# Side-chain substitutions in a nanobody against a Synechococcus DUF4065 protein

The site on this DUF4065 domain-containing protein from Synechococcus is chemically mixed. Its surface is largely helical, with valines, leucines and tyrosines lying among glutamines and charged residues. A binder has to cover the nonpolar groups without leaving their polar neighbors buried and unpaired.

Target sequence: MSLMESSAMAVPVLRAGKHLAKMSGWTYSNLEMQKILYISHMVYLGQLHEPLLEGNFEAWDYGPVHPELYHHLSSYGAKSIPESAFENIKDLNKITHSKEMAVLKGVARNFHHPSGPTLIGITHQAKGAWRKRYKPETRGIIISNSDVFEEYEKRYTDQQQQTVRQ

Starting nanobody (VHH): EVQLVESGGGLVQPGGSLRLSCAASDYTISEYDMGWYRQAPGKGREFVAAIFFTGKTRYADSVKGRFTISRDNSKNTVYLQMNSLRAEDTAVYYCAAGLILLVGGPYWGQGTQVTVSS

Predicted complex (target, then binder):
């Protein structure tokens, strides 16, 4: 039971979001968390062949968005998300969610680096899942886990054939 | 502050072998992705190999079967075993930490020169 559930169980986006926000010292906005969580989800799918997050991202005007997280945090607008936004949301478990926590931490470090544009630039690739699905002024367009995994594989192939920017 | 120190480069004949080391500080390599990149004169930096936090590895097509990336968590060190070296492997080799989608960095070592020449 635990092996199958552990290997097959994605985490709720609000628990992952809480962990990410806490790890930052409560400095991320809604949209910043969306970007970091999207990249984390893609990395997890590509490396572990399982989804990090329950549910799907959608293709919105400003990029991939996880609707449950977005709506939970919408009252804060562009402001940093405080600890009180996650009242009653359980922390990720250090033992059972160690892989999830490691991916979130690794991706977030790139976001915070003085050269932070590297992470942001990654999300705007022409071959990305968002670009493939996005239609102007249409909401609710699903970016499936298969779409996200395909983006990971295309990026890996592209990196093997291209010079890495400094 | 993350610091990466490469060592093990040098001059070697074609067909020879070298083992590069990358010692990390203030960065627990077992929890993160690590990689090796190289830069030949007049060219951009290119991906060579990565070891992910899960232990999974990936290699550039040009080095598959010849190079092996590994890590020793007790020494907080990543290695690149390079066998069957060719002239086209001549480059400065860089260790990288904090990889995202095999994009190197943001943390880099200063590099170690590998020269393959008769």
């Amino acid at each position: 039971m635990s092996l199958m559930e552990s290997s097959a169980m994605a985490v709720p986006v609000l628990r992952a979001g809480k962990h990410l926000a806490k790890m930052s010292g409560w400095t991320y906005s809604n949209l910043e968390m969306q970007k970091i969580l999207y990249i984390s989800h893609m990395v997890y799918l590509g490396q572990l062949h399982e989804p990090l997050l329950e549910g799907n991202f959608e293709a919105w005007d400003y990029g991939p968005v996880h609707p449950e997280l977005y709506h939970h945090l919408s009252s804060y607008g562009a402001k940093s998300i405080p600890e009180s936004a996650f009242e009653n949301i359980k922390d990720l478990n250090k033992i059972t969610h160690s892989k999830e926590m490691a991916v979130l931490k690794g991706v977030a470090r790139n976001f915070h680096h003085p050269s932070g544009p590297t992470l942001i630039g990654i999300t705007h690739q022409a071959k990305g899942a968002w670009r493939k699905r996005y239609k102007p002024e249409t909401r609710g367009i699903i970016i499936s886990n298969s779409d996200v995994f395909e983006e990971y594989e295309k990026r890996y192939t592209d990196q093997q054939q291209q010079t890495v920017r400094q | 502050e993350v610091q990466l120190v490469e060592s093990g480069g040098g001059l070697v004949q074609p067909g020879g072998s070298l083992r590069l080391s990358c010692a990390a500080s203030d960065y627990t390599i077992s929890e993160y992705d690590m990689g090796w990149y190289r830069q030949a004169p007049g060219k951009g930096r290119e991906f060579v190999a990565a070891i992910f936090f899960t232990g999974k590895t990936r290699y550039a097509d040009s080095v598959k079967g010849r190079f092996t990336i590994s890590r020793d968590n007790s020494k907080n060190t990543v290695y690149l075993q390079m066998n069957s070296l060719r002239a086209e492997d001549t480059a400065v080799y860089y260790c990288a930490a904090g990889l995202i989608l095999l994009v190197g960095g943001p943390y880099w070592g200063q590099g170690t020169q590998v020269t393959v020449s008769s």

All structures and effects described here come from computation, and none has been measured. Residues are numbered sequentially along each chain, without an antibody numbering scheme.

In the starting model, the binder's CDR1 lies against target Lys105 and Arg109, its CDR2 reaches Gln47, Leu48 and Glu153, and its CDR3 spans residues from Val43 to Gln159. Framework residues meet the target's C-terminal end. Each step makes a substitution in the working design, the best sequence up to that point, and is compared with it.

## G105L

Binder Gly105, in CDR3, only grazes target Asn110. According to the model, G105L likely enhances binding.

Leu105 makes just a light contact, with target Thr163, but the whole pose shifts. Binder Glu31 gains a salt bridge to target Arg109, and binder Tyr37 a hydrogen bond to Gln160. Binder Tyr32, Asp33 and Phe53 lose their contacts with Arg109, Gln47 and Lys99, respectively. The benefit probably comes from this repositioning, perhaps because leucine restricts a flexible loop. G105L is carried forward.

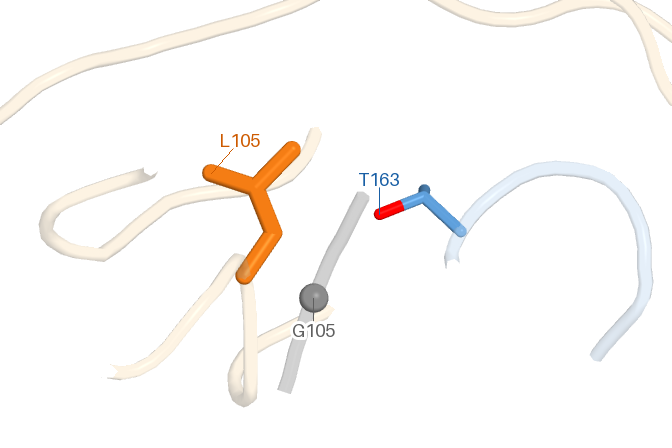
G105L near target Thr163, with the earlier binder laid onto the new pose; in the close-ups the old side chain is gray, the new one orange and target residues blue. Here and below, any dashes link polar atoms that lie close in one sampled model; a bond that most other predictions lack is treated as absent in the text.

## R58N

Binder Arg58, in CDR2, forms a salt bridge with target Glu153 and rests against Tyr156. Once R58N is introduced, the nanobody is predicted to become a much weaker binder.

The model finds no reliable placement for this variant. Asparagine is short and neutral, so it presumably can neither pair with the carboxylate nor cover the ring. Arg58 stays.

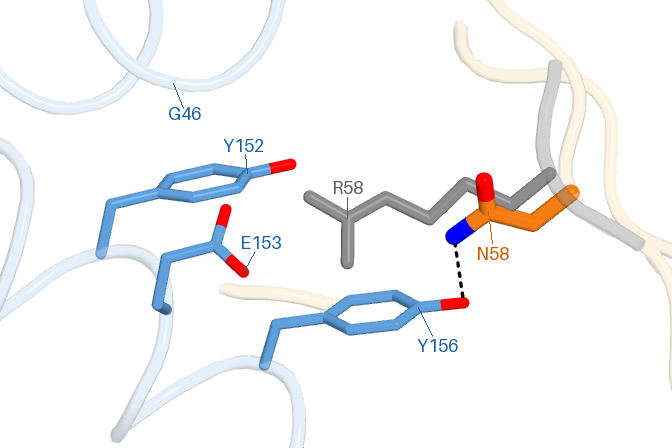
R58N with target Tyr152, Glu153 and Tyr156.

## F53Y

Binder Phe53, in CDR2, sits against target Val43 and Val103. The F53Y variant's computed binding is far weaker than that of the working design.

No dependable pose emerges. Tyrosine adds only a hydroxyl, but that lengthens the side chain and may push a polar group against valines that cannot hydrogen-bond to it. The substitution is dropped.

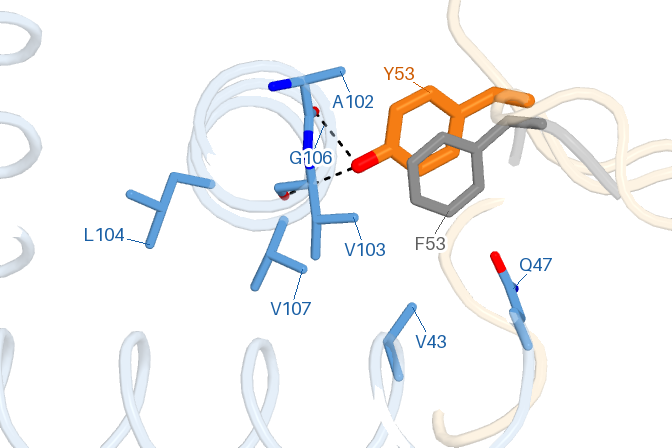
F53Y among target Val43, Gln47, Val103 and Val107.

## I100N

In the shifted pose, binder Ile100 of CDR3 lies against target Tyr156 and Gln159. Versus the working design, I100N is expected to bind much worse.

The variant's position on the target is uncertain. An amide of similar size probably cannot replace hydrocarbon packing against the tyrosine, and it costs more to remove from water. Ile100 is retained.

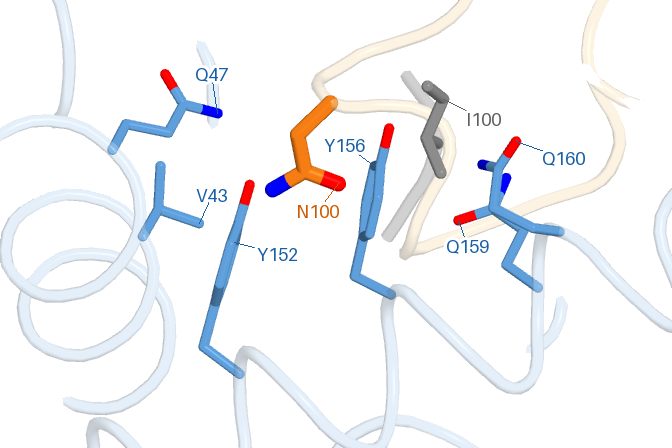
I100N beside target Tyr156, Gln159 and Gln160.

## L101Y

Binder Leu101, in CDR3, contacts target Tyr152 and Arg155. Carrying L101Y, the binder forms a modelled interaction far weaker than that of the working design.

Tyr101 keeps the contact with Tyr152 and reaches Val43, but loses Arg155. The long, rigid phenol may fit poorly in a space suited to a compact aliphatic group. It is not adopted.

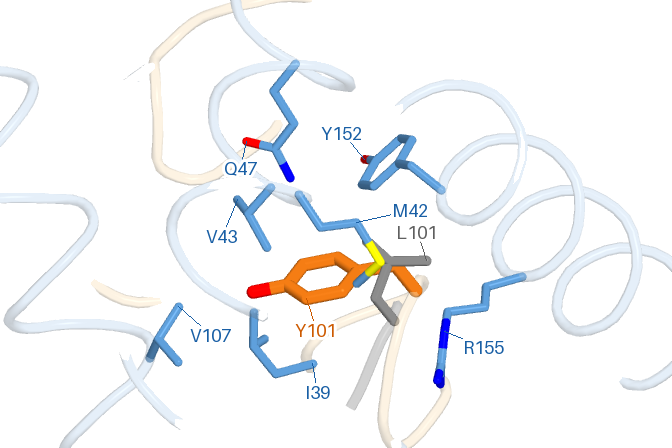
L101Y with target Val43, Tyr152 and Arg155.

## R58Q

This step returns to binder Arg58, the partner of target Glu153 and Tyr156. The model indicates that R58Q likely diminishes binding sharply.

The complex cannot be placed with confidence. Glutamine reaches farther than asparagine and can donate hydrogen bonds, but a longer neutral amide apparently does not replace the ion pair. The working design is unchanged.

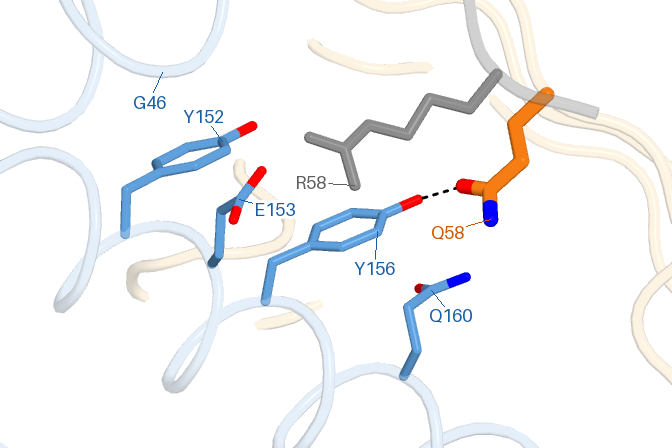
R58Q near target Glu153, Tyr156 and Gln160.

## R58Y

Here tyrosine replaces binder Arg58 and its contacts with target Glu153 and Tyr156. With R58Y in place, the nanobody becomes a far weaker binder in the prediction.

Again there is no trustworthy pose. A ring could in principle stack on Tyr156, but it carries no charge. All three replacements remove the cation, which suggests that the salt bridge matters, although arginine's length and shape may contribute too. Arg58 is kept.

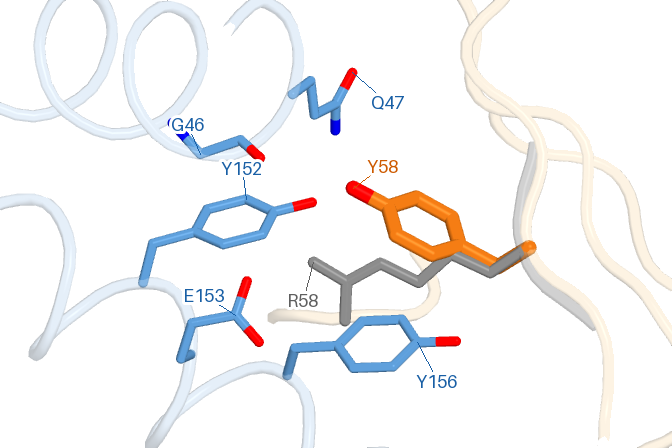
R58Y near target Glu153 and Tyr156, with the variant laid onto the earlier design's pose.

## G104A

Binder Gly104, in CDR3, brushes target Gln159. The predicted binding of the G104A variant is weaker than that of the working design.

Ala104 lightly touches Gln159 and Gln166, and these contacts do not explain the decline. The loop may need a backbone conformation that glycine adopts more easily. Gly104 remains.

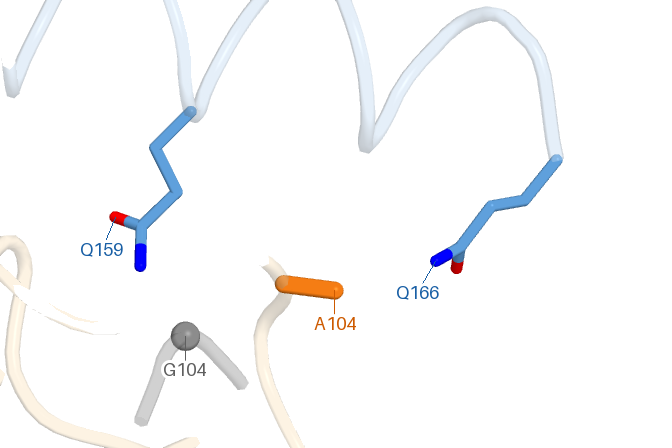
G104A with target Gln159 and Gln166.

## L105F

Binder Leu105 has only its marginal contact with target Thr163. Relative to the working design, L105F is computed to bind far worse.

The model gives no settled pose. Since leucine is favored over both glycine and phenylalanine, bulk alone is unlikely to be what helps, and the ring may disturb the way CDR3 sits. Leu105 is retained.

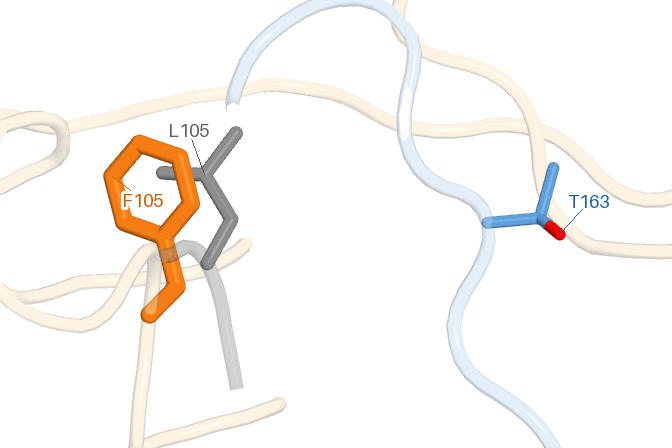
L105F beside target Thr163.

## E31S

Binder Glu31, in CDR1, lies along target Arg109 and forms a salt bridge with it. With E31S, the binder's predicted interaction is much weaker than that of the working design.

Ser31 scarcely reaches Arg109. Losing both charge and length probably leaves this basic patch without a partner, which is consistent with the salt bridge contributing to the gain from G105L. Glu31 stays.

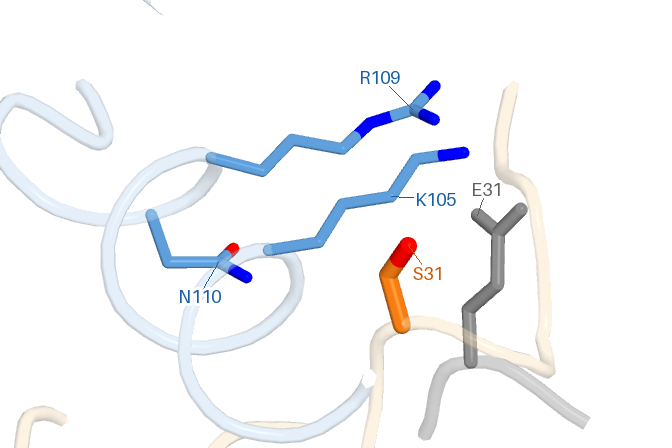
E31S facing target Lys105, Arg109 and Asn110.

## F52S

Binder Phe52, in CDR2, packs against target Gln47 and Tyr156. By the model's account, F52S likely reduces binding by a large margin.

Ser52 still touches Gln47 and now hydrogen-bonds to it, but no longer meets Tyr156. Elsewhere, binder Tyr107 gains packing and a hydrogen bond with target His113, while binder Arg45 loses its bond to the Thr163 backbone. The new bonds seem not to make up for the missing aromatic surface. Phe52 is kept.

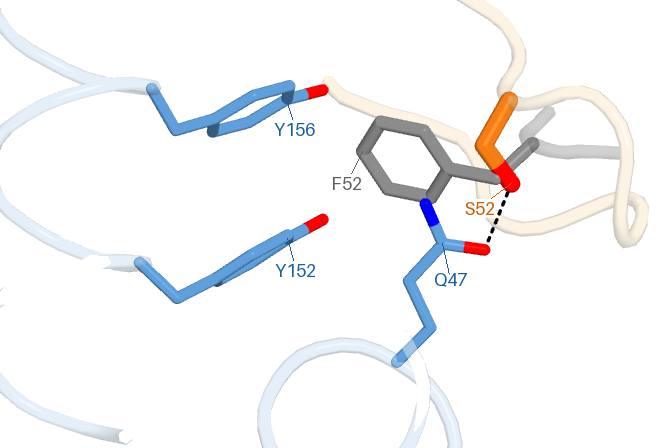
F52S with target Gln47, Tyr152 and Tyr156.

## T54N

Binder Thr54, in CDR2, hydrogen-bonds to target Gln47 and touches both Gln47 and Leu48. Once T54N is made, the nanobody is expected to be a much weaker binder.

No reliable pose is obtained. Asparagine can also form hydrogen bonds, but its longer, more polar side chain may be hard to accommodate next to Leu48. The substitution is set aside.

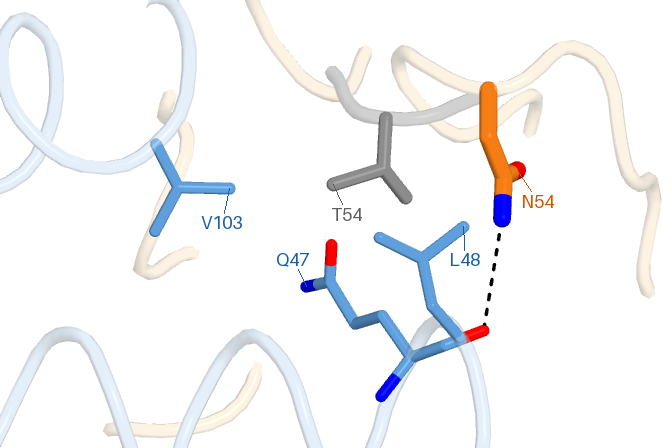
T54N near target Gln47, Leu48 and Val103.

## G104Q

Glutamine now replaces binder Gly104, which makes only faint contact with target Gln159. The modelled binding of the G104Q variant is far below that of the working design.

Gln104 finds no steady partner on the target. Binder Arg45, in the framework, loses its hydrogen bonds to the backbone of target Thr163 and Gln166, along with its packing on Gln166. Together with G104A, this suggests that a side chain here disturbs the loop or its surroundings, and that a larger one does more harm. Gly104 is retained.

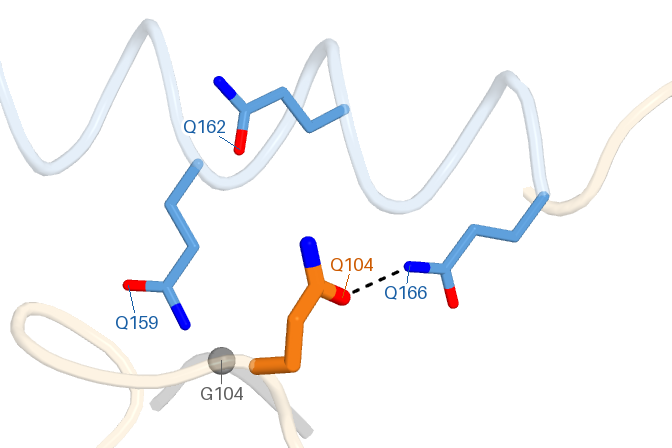
G104Q with target Gln159, Gln162 and Gln166.

## L101I

Binder Leu101, which lies against target Tyr152 and Arg155, is exchanged for its isomer. Versus the working design, L101I is predicted to bind better.

Ile101 keeps both contacts and adds target Val43 and Tyr156, while binder Leu99 gains packing on target Val107. Branching closer to the backbone appears to fill the space better at the same volume. Tyrosine also reached Val43, so the advantage probably lies in doing so with a compact group that still contacts Arg155. L101I joins G105L in the working design.

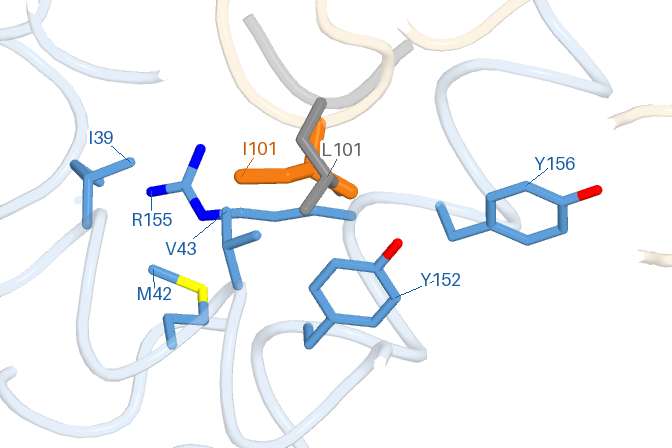
L101I among target Val43, Tyr152, Arg155 and Tyr156.

## F53W

Binder Phe53 still rests on target Val43 and Val103. Carrying F53W, the binder forms a computed interaction much weaker than that of the working design.

Trp53 retains both valines, adds packing on target Tyr44 and Gln47, and hydrogen-bonds to Gln47. The longer contact list does not account for the result. As with tyrosine, a larger ring bearing a polar group may crowd this patch. The substitution is not kept.

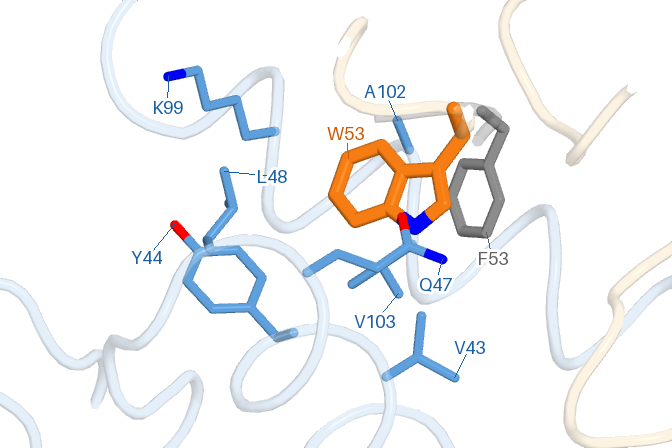
F53W with target Val43, Tyr44, Gln47 and Val103.

## F53L

Leucine now replaces binder Phe53 against target Val43 and Val103. From what the model shows, F53L likely strengthens binding.

Leu53 packs only on Val103, but neighboring binder Thr54 gains a backbone hydrogen bond to target Gln47. A smaller nonpolar side chain may let CDR2 settle closer to the helix, which would also explain the poor predictions for tyrosine and tryptophan. F53L is carried forward with G105L/L101I.

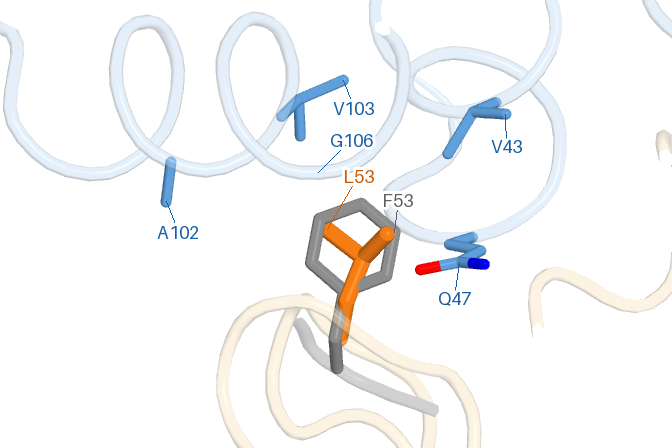
F53L with target Val43, Gln47 and Val103.

## T54A

Binder Thr54 now hydrogen-bonds to target Gln47 through both backbone and side chain, and packs against Gln47 and Leu48. Once T54A is introduced, the nanobody is predicted to be about as tight a binder as before.

Ala54 gives up the side-chain bond but preserves the backbone bond and both packing contacts. The hydroxyl therefore seems dispensable, and the loss with asparagine more likely reflects size or polarity than the removal of that group. With no clear gain, Thr54 stays.

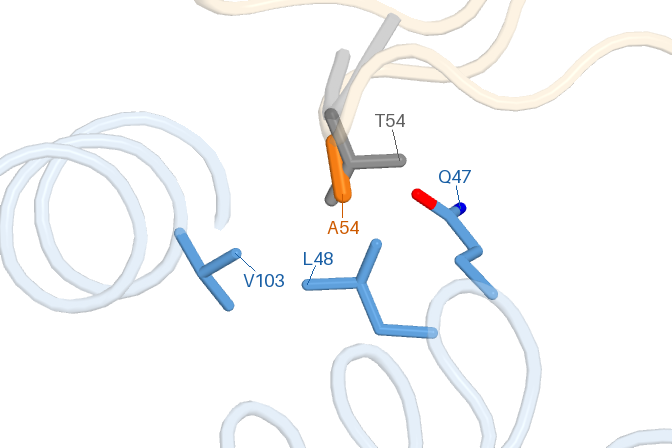
T54A beside target Gln47 and Leu48.

## Final design

The best design is F53L/L101I/G105L. It is predicted to bind far better than the starting nanobody, and its interface is modelled with confidence.

Final sequence: EVQLVESGGGLVQPGGSLRLSCAASDYTISEYDMGWYRQAPGKGREFVAAIFLTGKTRYADSVKGRFTISRDNSKNTVYLQMNSLRAEDTAVYYCAAGLIILVGLPYWGQGTQVTVSS

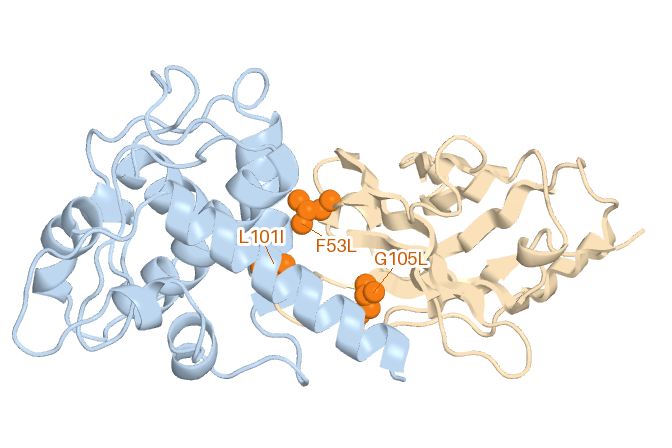
The final complex, with the target in pale blue, the binder in pale orange and the side chains that differ from the start as orange spheres.

## What the predictions favor at this site

The predictions favor a nonpolar center flanked by ion pairs. Binder Phe52, Ile100 and Ile101 gather around target Tyr156, with Ile101 also reaching Val43, Tyr152 and Arg155. Position 52 does better with its aromatic ring than with serine, and positions 100 and 101 with isoleucine than with the alternatives tried. On the flanks, binder Arg58 supplies a long cation for target Glu153, and binder Glu31 supplies an anion for Arg109 and, in the final model, Lys105.

In CDR2, the favored choices are a modest aliphatic side chain at position 53, against target Val103, and a small residue at 54, whose backbone bonds to Gln47. In CDR3, glycine at 104 and leucine at 105 are preferred, probably for their effect on loop shape and pose. Other contacts, including binder Leu102 with target Ile39 and Ile122 and the framework with the target's C-terminal end, support the final model but are not tested by substitution.

The predictions argue against neutralizing either charged residue, placing small polar groups at 52 or 100, using asparagine at 54, or adding a side chain at 104. They also disfavor aromatic rings at 53, 101 and 105. At this site, a side chain that fits appears to be worth more than one that simply adds contacts or hydrogen bonds.